# Substitutions in a minibinder against formate dehydrogenase

The target was formate dehydrogenase from Nitrospirota: MRCVVKTPLPNGLDDLLVRARPPHGGPPDILRVLHAVHDLCGHIDAQLIPAIAHSQGVTEAEVAGVLSYYPSLNTQAIGRHRVQVCLGETCFANRCDRVVEAIRTKLGIDLGQTTSDGRFTLEPVSCVGNCAVSPSVRIDGALHGRVRPSDVPGLLDHYR

The starting binder was: HRRPQRLLEYLEKHLYESDSVSKELYREGRRLIREGHRLIVRYMRLKRKGKEHEVDEEFERLIKKLEKIIKELQ

This is the structural model for those sequences.
Amino acid sequence: MRCVVKTPLPNGLDDLLVRARPPHGGPPDILRVLHAVHDLCGHIDAQLIPAIAHSQGVTEAEVAGVLSYYPSLNTQAIGRHRVQVCLGETCFANRCDRVVEAIRTKLGIDLGQTTSDGRFTLEPVSCVGNCAVSPSVRIDGALHGRVRPSDVPGLLDHYR
Amino acid sequence: HRRPQRLLEYLEKHLYESDSVSKELYREGRRLIREGHRLIVRYMRLKRKGKEHEVDEEFERLIKKLEKIIKELQ
């Protein structure tokens, strides 16, 4: 489940803070709150930092610092599936630009964006690890080699 | 500094999940988690200035305290 950060901040956070309270009372620790948000949303949207800081009686910089220290707490909304396309010189020579355009057309997004339904994030990379099978596309770590533009719709439809 | 993060996450999880933890150990654990996060915030500020080593001894003392309380939870 993804908390697409279009939910108004105060109401969703208040409910979460109540549920995160420790069994012996008192306010939850910053880490407990951050874990609860991350469990609910799959990431921690920067829009929540002011409300979290207010609830904890600390500055936004303090929340951001704690958040940055823990690698297990993702801070960017990432679609359910990561589509990584190689833009290296070898892949360009093999017309990866046509494959990238097919992906952009199919998904309706640009590089660096996530589809509105939260399904795909499209990312450029310098190398997907095997230029011998260019043009290549990596989806959720799985490498798909020698991808033609016409293959793209069927390929992406396998990732729900 | 990666070791303190894992000890802090472990402590937080077990303090909230165990109903058998004494009130005394619970309060000590909560205090130690807050101490750890205050040190982390200071570390992050110092890191931006290239002075993160100023808290090395404080992290070592924190690690020892975390290891001790985690042993008591077991």
């Amino acid at each position: 489940m993804r908390c697409v950060v279009k939910t108004p901040l105060p109401n969703g956070l208040d409910d979460l803070l109540v549920r995160a309270r420790p069994p012996h009372g008192g306010p939850p620790d910053i880490l407990r709150v951050l874990h609860a948000v991350h469990d609910l949303c799959g990431h921690i949207d920067a829009q929540l930092i002011p409300a979290i800081a207010h609830s904890q009686g600390v500055t936004e910089a303090e929340v951001a610092g704690v958040l940055s220290y823990y690698p297990s707490l993702n801070t960017q909304a990432i679609g359910r599936h990561r589509v990584q396309v190689c833009l290296g010189e070898t892949c360009f020579a093999n017309r990866c630009d046509r494959v990238v355009e097919a992906i952009r057309t199919k998904l309706g997004i640009d590089l660096g964006q996530t589809t509105s339904d939260g399904r795909f994030t499209l990312e450029p990379v310098s190398c997907v690890g095997n230029c011998a099978v260019s043009p290549s596309v990596r989806i959720d770590g799985a490498l798909h080699g020698r991808v033609r533009p016409s293959d793209v719709p069927g390929l992406l439809d396998h990732y729900r | 500094h990666r070791r303190p993060q894992r000890l802090l996450e472990y402590l937080e999880k077990h303090l909230y999940e165990s109903d058998s933890v004494s009130k005394e150990l619970y309060r000590e654990g909560r205090r130690l988690i807050r101490e750890g996060h205050r040190l982390i915030v200071r570390y992050m500020r110092l890191k931006r200035k290239g002075k993160e080593h100023e808290v090395d001894e404080e992290f070592e003392r924190l690690i020892k305290k975390l290891e001790k309380i985690i042993k008591e939870l077991q």

All structures and binding outcomes described here were predicted computationally rather than measured.

## Round 1: Y to W at position 16, H to V at position 37

With these substitutions, predicted binding got worse. Binder Y16, on helix 1, had lain against target P22 and R32 and hydrogen-bonded to D29. Binder H37, on helix 2, had touched target L31 and V66 and hydrogen-bonded to Y70. The variant could not be placed reliably, so the loss of those bonds was only a possible cause. The starting design remained the running best.

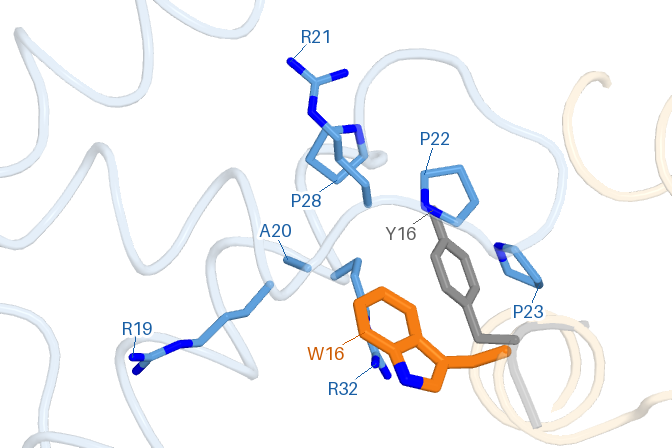
Y to W at position 16, overlaid on the earlier pose near target P22, P28 and R32, with the old side chain gray, the new one orange and target residues blue. Dashes in these pictures mark polar contacts in a single prediction; the description keeps to bonds found in a majority of the models.

## Round 2: E to Q at position 12, I to V at position 40

For this pair, predicted binding held about steady. Binder Q12 still touched target L31 and R32 but lacked glutamate's salt bridge to R32. The smaller binder V40 kept target Y69 and lost Y70. Neither lost interaction appeared essential, and the pair was not retained.

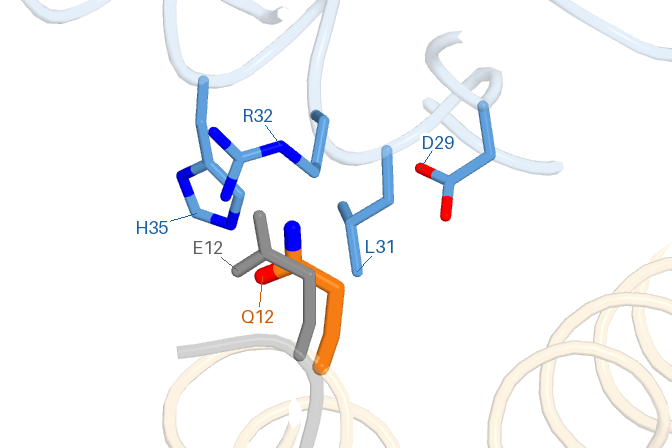
E to Q at position 12, near target D29, L31 and R32.

## Round 3: E to S at position 9, Y to E at position 16

The prediction here was a probable loss of affinity. Binder E9 had hydrogen-bonded to target H35 and S72, a reach that serine might not match. Glutamate at position 16 would replace an aromatic ring with a negative charge near target D29. No dependable pose emerged to test either explanation, and both substitutions were dropped.

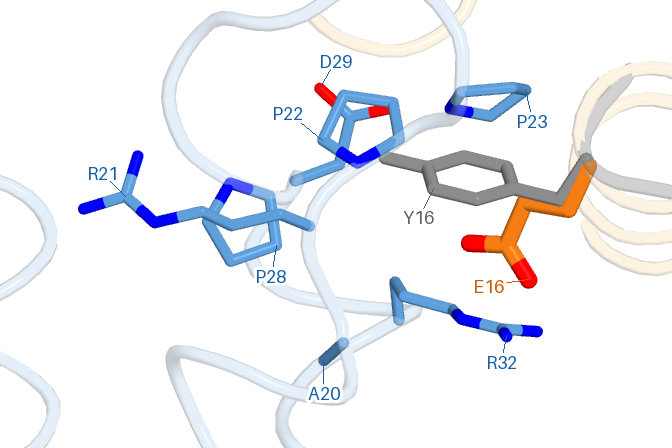
Y to E at position 16, overlaid on the earlier pose near target P22, D29 and R32.

## Round 4: H to V at position 37, I to Y at position 40

Introducing these substitutions left predicted affinity roughly unchanged. The binder, however, sat differently: V37 met target E60 and A64, while binder Y40 touched target A64 instead of Y69 and Y70. The result therefore said little about valine's fit at the original site. The running best stood.

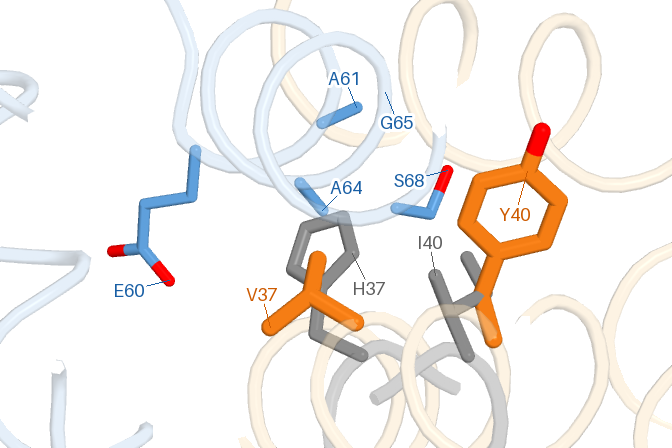
H to V at position 37 and I to Y at position 40, near target E60 and A64, with the old binder overlaid on the new pose.

## Round 5: H to W at position 1, Y to L at position 26

The complex bearing this pair was predicted to be looser than with the running best. Binder H1 had made a backbone hydrogen bond with target Y69, and binder Y26 had rested against target H24. Leucine might have replaced that ring contact poorly, but the variant's placement was too uncertain to tell. Neither substitution was kept.

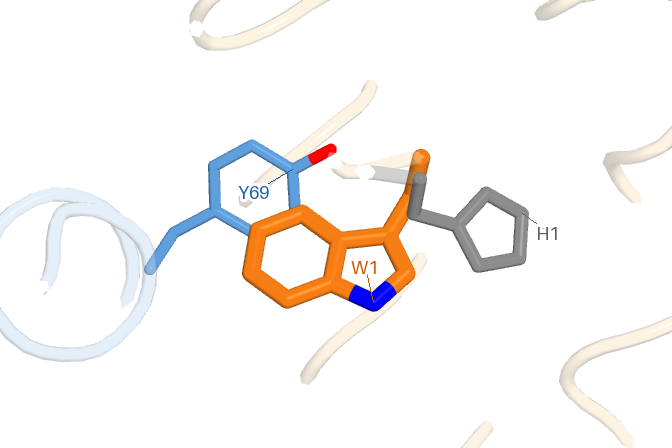
H to W at position 1, overlaid on the earlier pose near target Y69.

## Round 6: R to H at position 34, F to I at position 59

With these substitutions, predicted binding stayed about where it was. Binder H34 settled against target P27 and P28, where arginine had made no lasting contact, and binder position 59 lost a glancing touch with target Y69. Meanwhile, binder E9 and E12 lost their bonds to target H35 and R32, respectively. Gains and losses may have cancelled, and the pair was set aside.

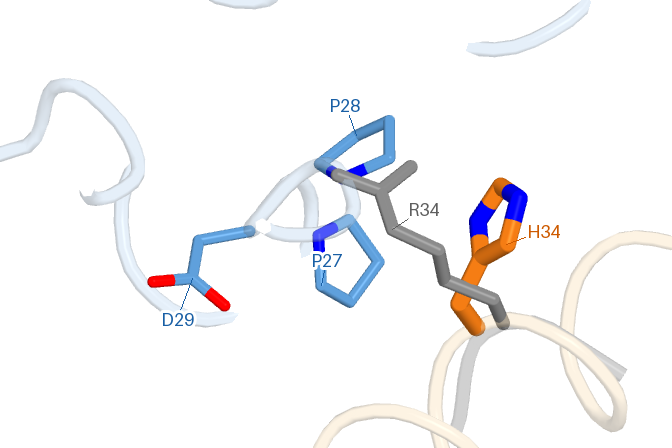
R to H at position 34, near target P27, P28 and D29.

## Round 7: H to I at position 1, E to H at position 9

For this pair, predicted binding was lower. No reliable complex was obtained, but histidine may have been unable to reproduce the bonds from binder E9 to target H35 and S72. Because position 1 also changed, the cause remained open. The starting design was still the running best.

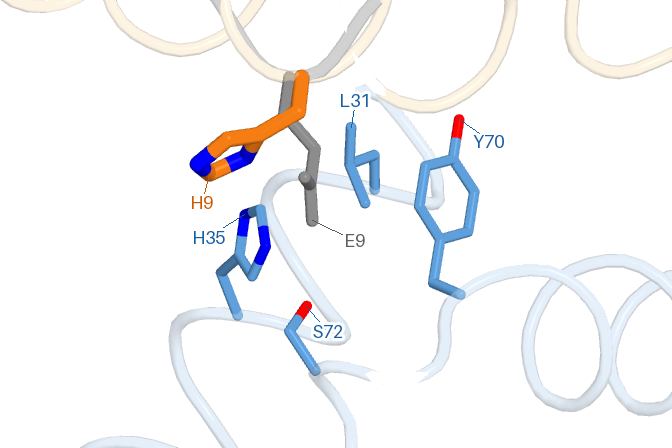
E to H at position 9, overlaid on the earlier pose near target H35, Y70 and S72.

## Round 8: E to S at position 12, V to A at position 41

The prediction here was a large gain in affinity. Binder E12 had formed a salt bridge with target R32, whereas the short, neutral S12 hydrogen-bonded to both target D29 and R32. A hydroxyl can donate and accept hydrogen bonds, which plausibly suited this patch of mixed charge. Binder A41 touched target E62, as valine had, and binder Y26 and R30 gained bonds to the target backbone at P27 and P28, respectively. Both substitutions entered the running best, their separate contributions unknown.

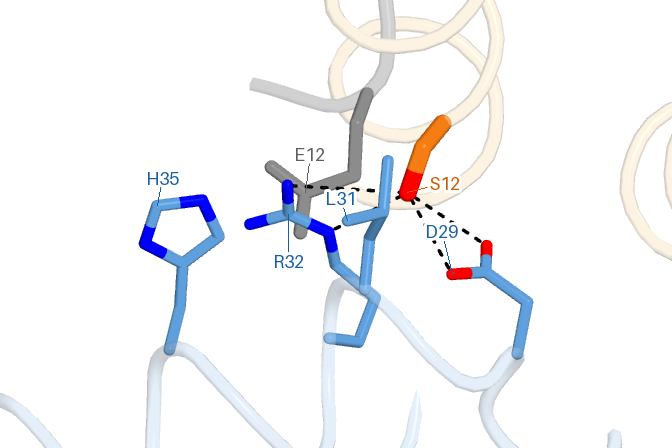
E to S at position 12, near target D29, L31 and R32.

## Round 9: S to E at position 12, E to K at position 72

Introducing this pair greatly decreased predicted affinity. The restored binder E12 gave up serine's hydrogen bonds and brought a negative charge close to target D29. Binder position 72 had no persistent target contact before or after, so repulsion at position 12 was the likelier explanation. The running best kept S12 and E72.

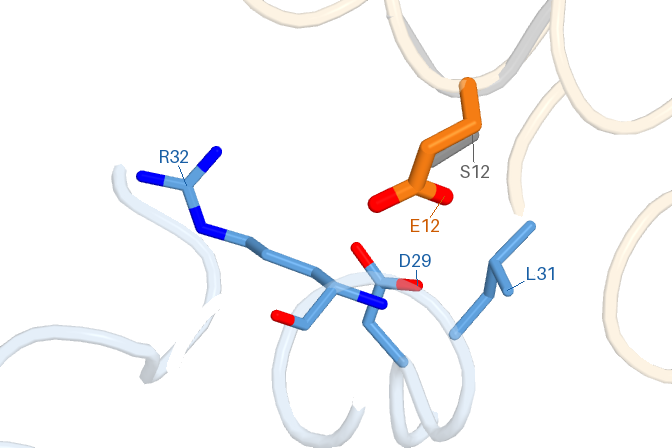
S to E at position 12, near target D29, L31 and R32, with the old binder overlaid on the new pose.

## Round 10: Y to F at position 26, R to K at position 30

The resulting complex was predicted to be far looser than with the running best. Binder Y26 had hydrogen-bonded to the target backbone at P27, and binder R30 at P27 and P28. Phenylalanine lacks the hydroxyl, and lysine keeps the charge without arginine's broad array of donors. The variant had no trustworthy pose, but a weakened hold on this loop was a reasonable inference. Both substitutions were discarded.

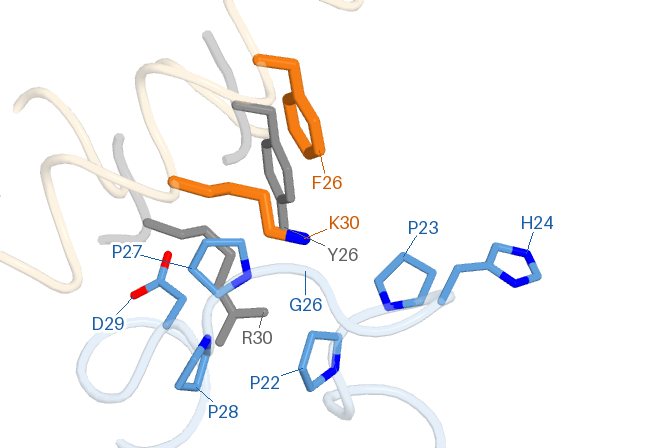
Y to F at position 26 and R to K at position 30, near target H24, P27 and P28.

## Round 11: Q to M at position 5, H to Q at position 37

With these substitutions, predicted binding got better. Binder M5 lay against target Y69 and Y70, as glutamine had, and its backbone hydrogen bond moved from Y69 to Y70. Its nonpolar side chain may have suited those rings better. Binder Q37 exchanged histidine's bond to target Y70 for bonds to target D29 and the backbone of I30, consistent with a flexible amide reaching new partners. The two substitutions were carried forward together.

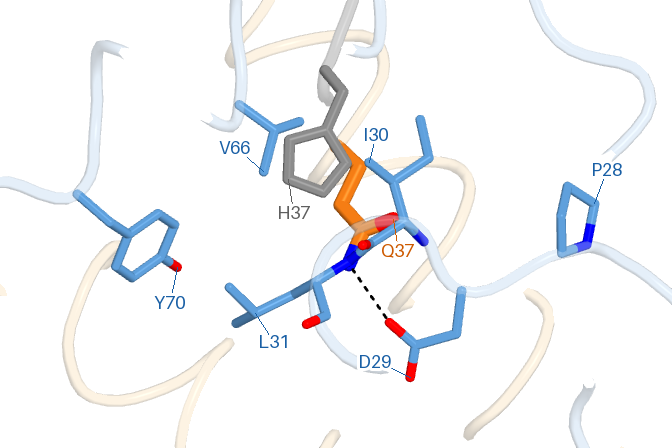
H to Q at position 37, near target D29, I30, V66 and Y70.

## Round 12: Y to F at position 26, R to F at position 30

For this pair, predicted binding was much lower. In the running best, binder Y26 bonded to the backbone of target P23, and binder R30 to that of target P23, G25, G26 and P27. Phenylalanine side chains cannot supply such bonds, which may explain why no convincing pose appeared. The pair was rejected.

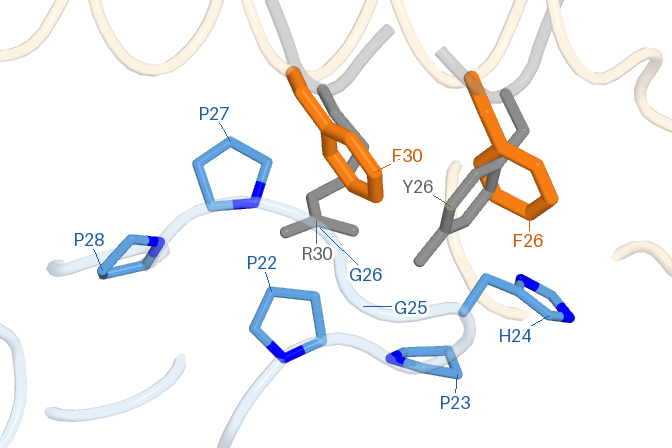
Y to F at position 26 and R to F at position 30, near the target loop from P22 to P28.

## Round 13: R to W at position 30, Q to K at position 37

The prediction here was a large loss of affinity. Rigid tryptophan probably could not follow the target loop as binder R30 had. Lysine, although complementary in charge to target D29, lacked the hydrogen-bond acceptor of binder Q37. The new contacts could not be established, and the running best was unchanged.

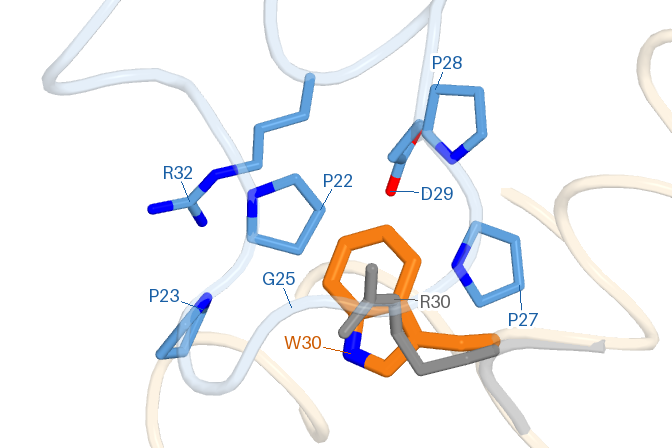
R to W at position 30, overlaid on the earlier pose near target P23, G25 and P27.

## Round 14: R to M at position 30, A to K at position 41

Introducing these substitutions sharply decreased predicted affinity. Methionine offered a flexible chain without arginine's donors. Binder K41 might have paired with target E62, but might also have crowded a site that accommodated alanine. No reliable pose distinguished these effects, and neither substitution was kept.

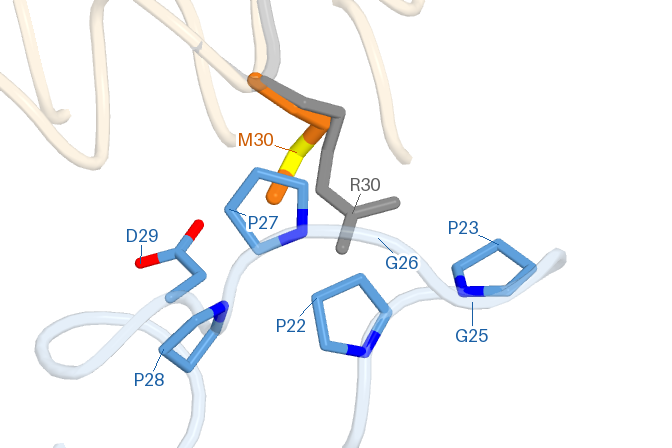
R to M at position 30, overlaid on the earlier pose near target P23, G25, G26 and P27.

## Round 15: Y to W at position 16, Y to V at position 26

The complex bearing this pair was expected to be far looser than with the running best. Binder W16 touched target P22 and G26 but lost tyrosine's bond to D29. Binder V26 no longer held target P23 or H24. Even the unchanged binder R30 lost its bonds to target P23 and G26, suggesting that these side chains gripped the loop cooperatively. Both tyrosines were retained.

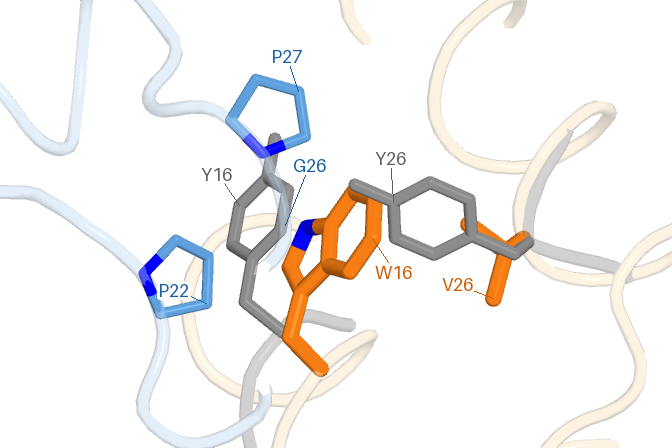
Y to W at position 16 and Y to V at position 26, near target P22, G26 and P27, with the old binder overlaid on the new pose.

## Round 16: M to Q at position 5, S to E at position 12

With these reversions, predicted binding got much worse. They removed methionine from beside target Y69 and Y70, and replaced the serine bonded to target D29 with an acid. Repulsion would fit round 9, although this variant could not be positioned with confidence. It was not adopted.

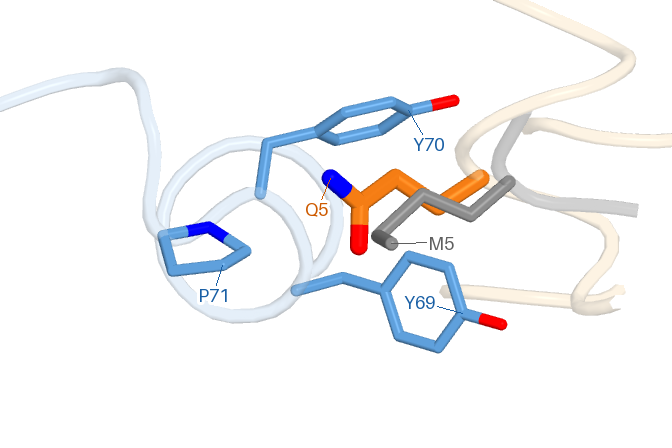
M to Q at position 5, near target Y69, Y70 and P71.

## The final design and what the predictions favored

The best design overall came from round 11: HRRPMRLLEYLSKHLYESDSVSKELYREGRRLIREGQRLIARYMRLKRKGKEHEVDEEFERLIKKLEKIIKELQ

It carried M5, S12, Q37 and A41, had a confidently modelled interface, and was predicted to bind far better than the starting design.

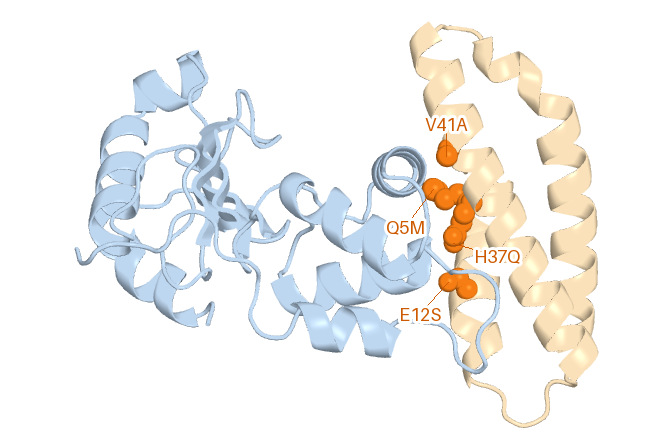
The final complex, with the target pale blue, the binder pale orange and side chains that differ from the start as orange spheres.

Because substitutions came in pairs, preferences at single positions remained inferences. Along the target loop from P22 to I30, the predictions favored hydrogen-bonding side chains on the binder: a small hydroxyl at 12, tyrosines at 16 and 26, arginine at 30 and an amide at 37. Around target V66, Y69 and Y70, the favored design placed the nonpolar or aromatic binder residues M5, I40, Y43 and M44, the last two never varied. Binder E9 bonded to target H35, while binder R34 and R38 formed salt bridges with target E62, beside the small binder A41.

The predictions argued against acidic side chains near target D29, against tryptophan at binder position 16, and against replacing binder H1 or E9. Most consistently, they disfavored variants that removed the donors with which binder Y26 and R30 held the target loop's backbone, even when the replacements looked conservative.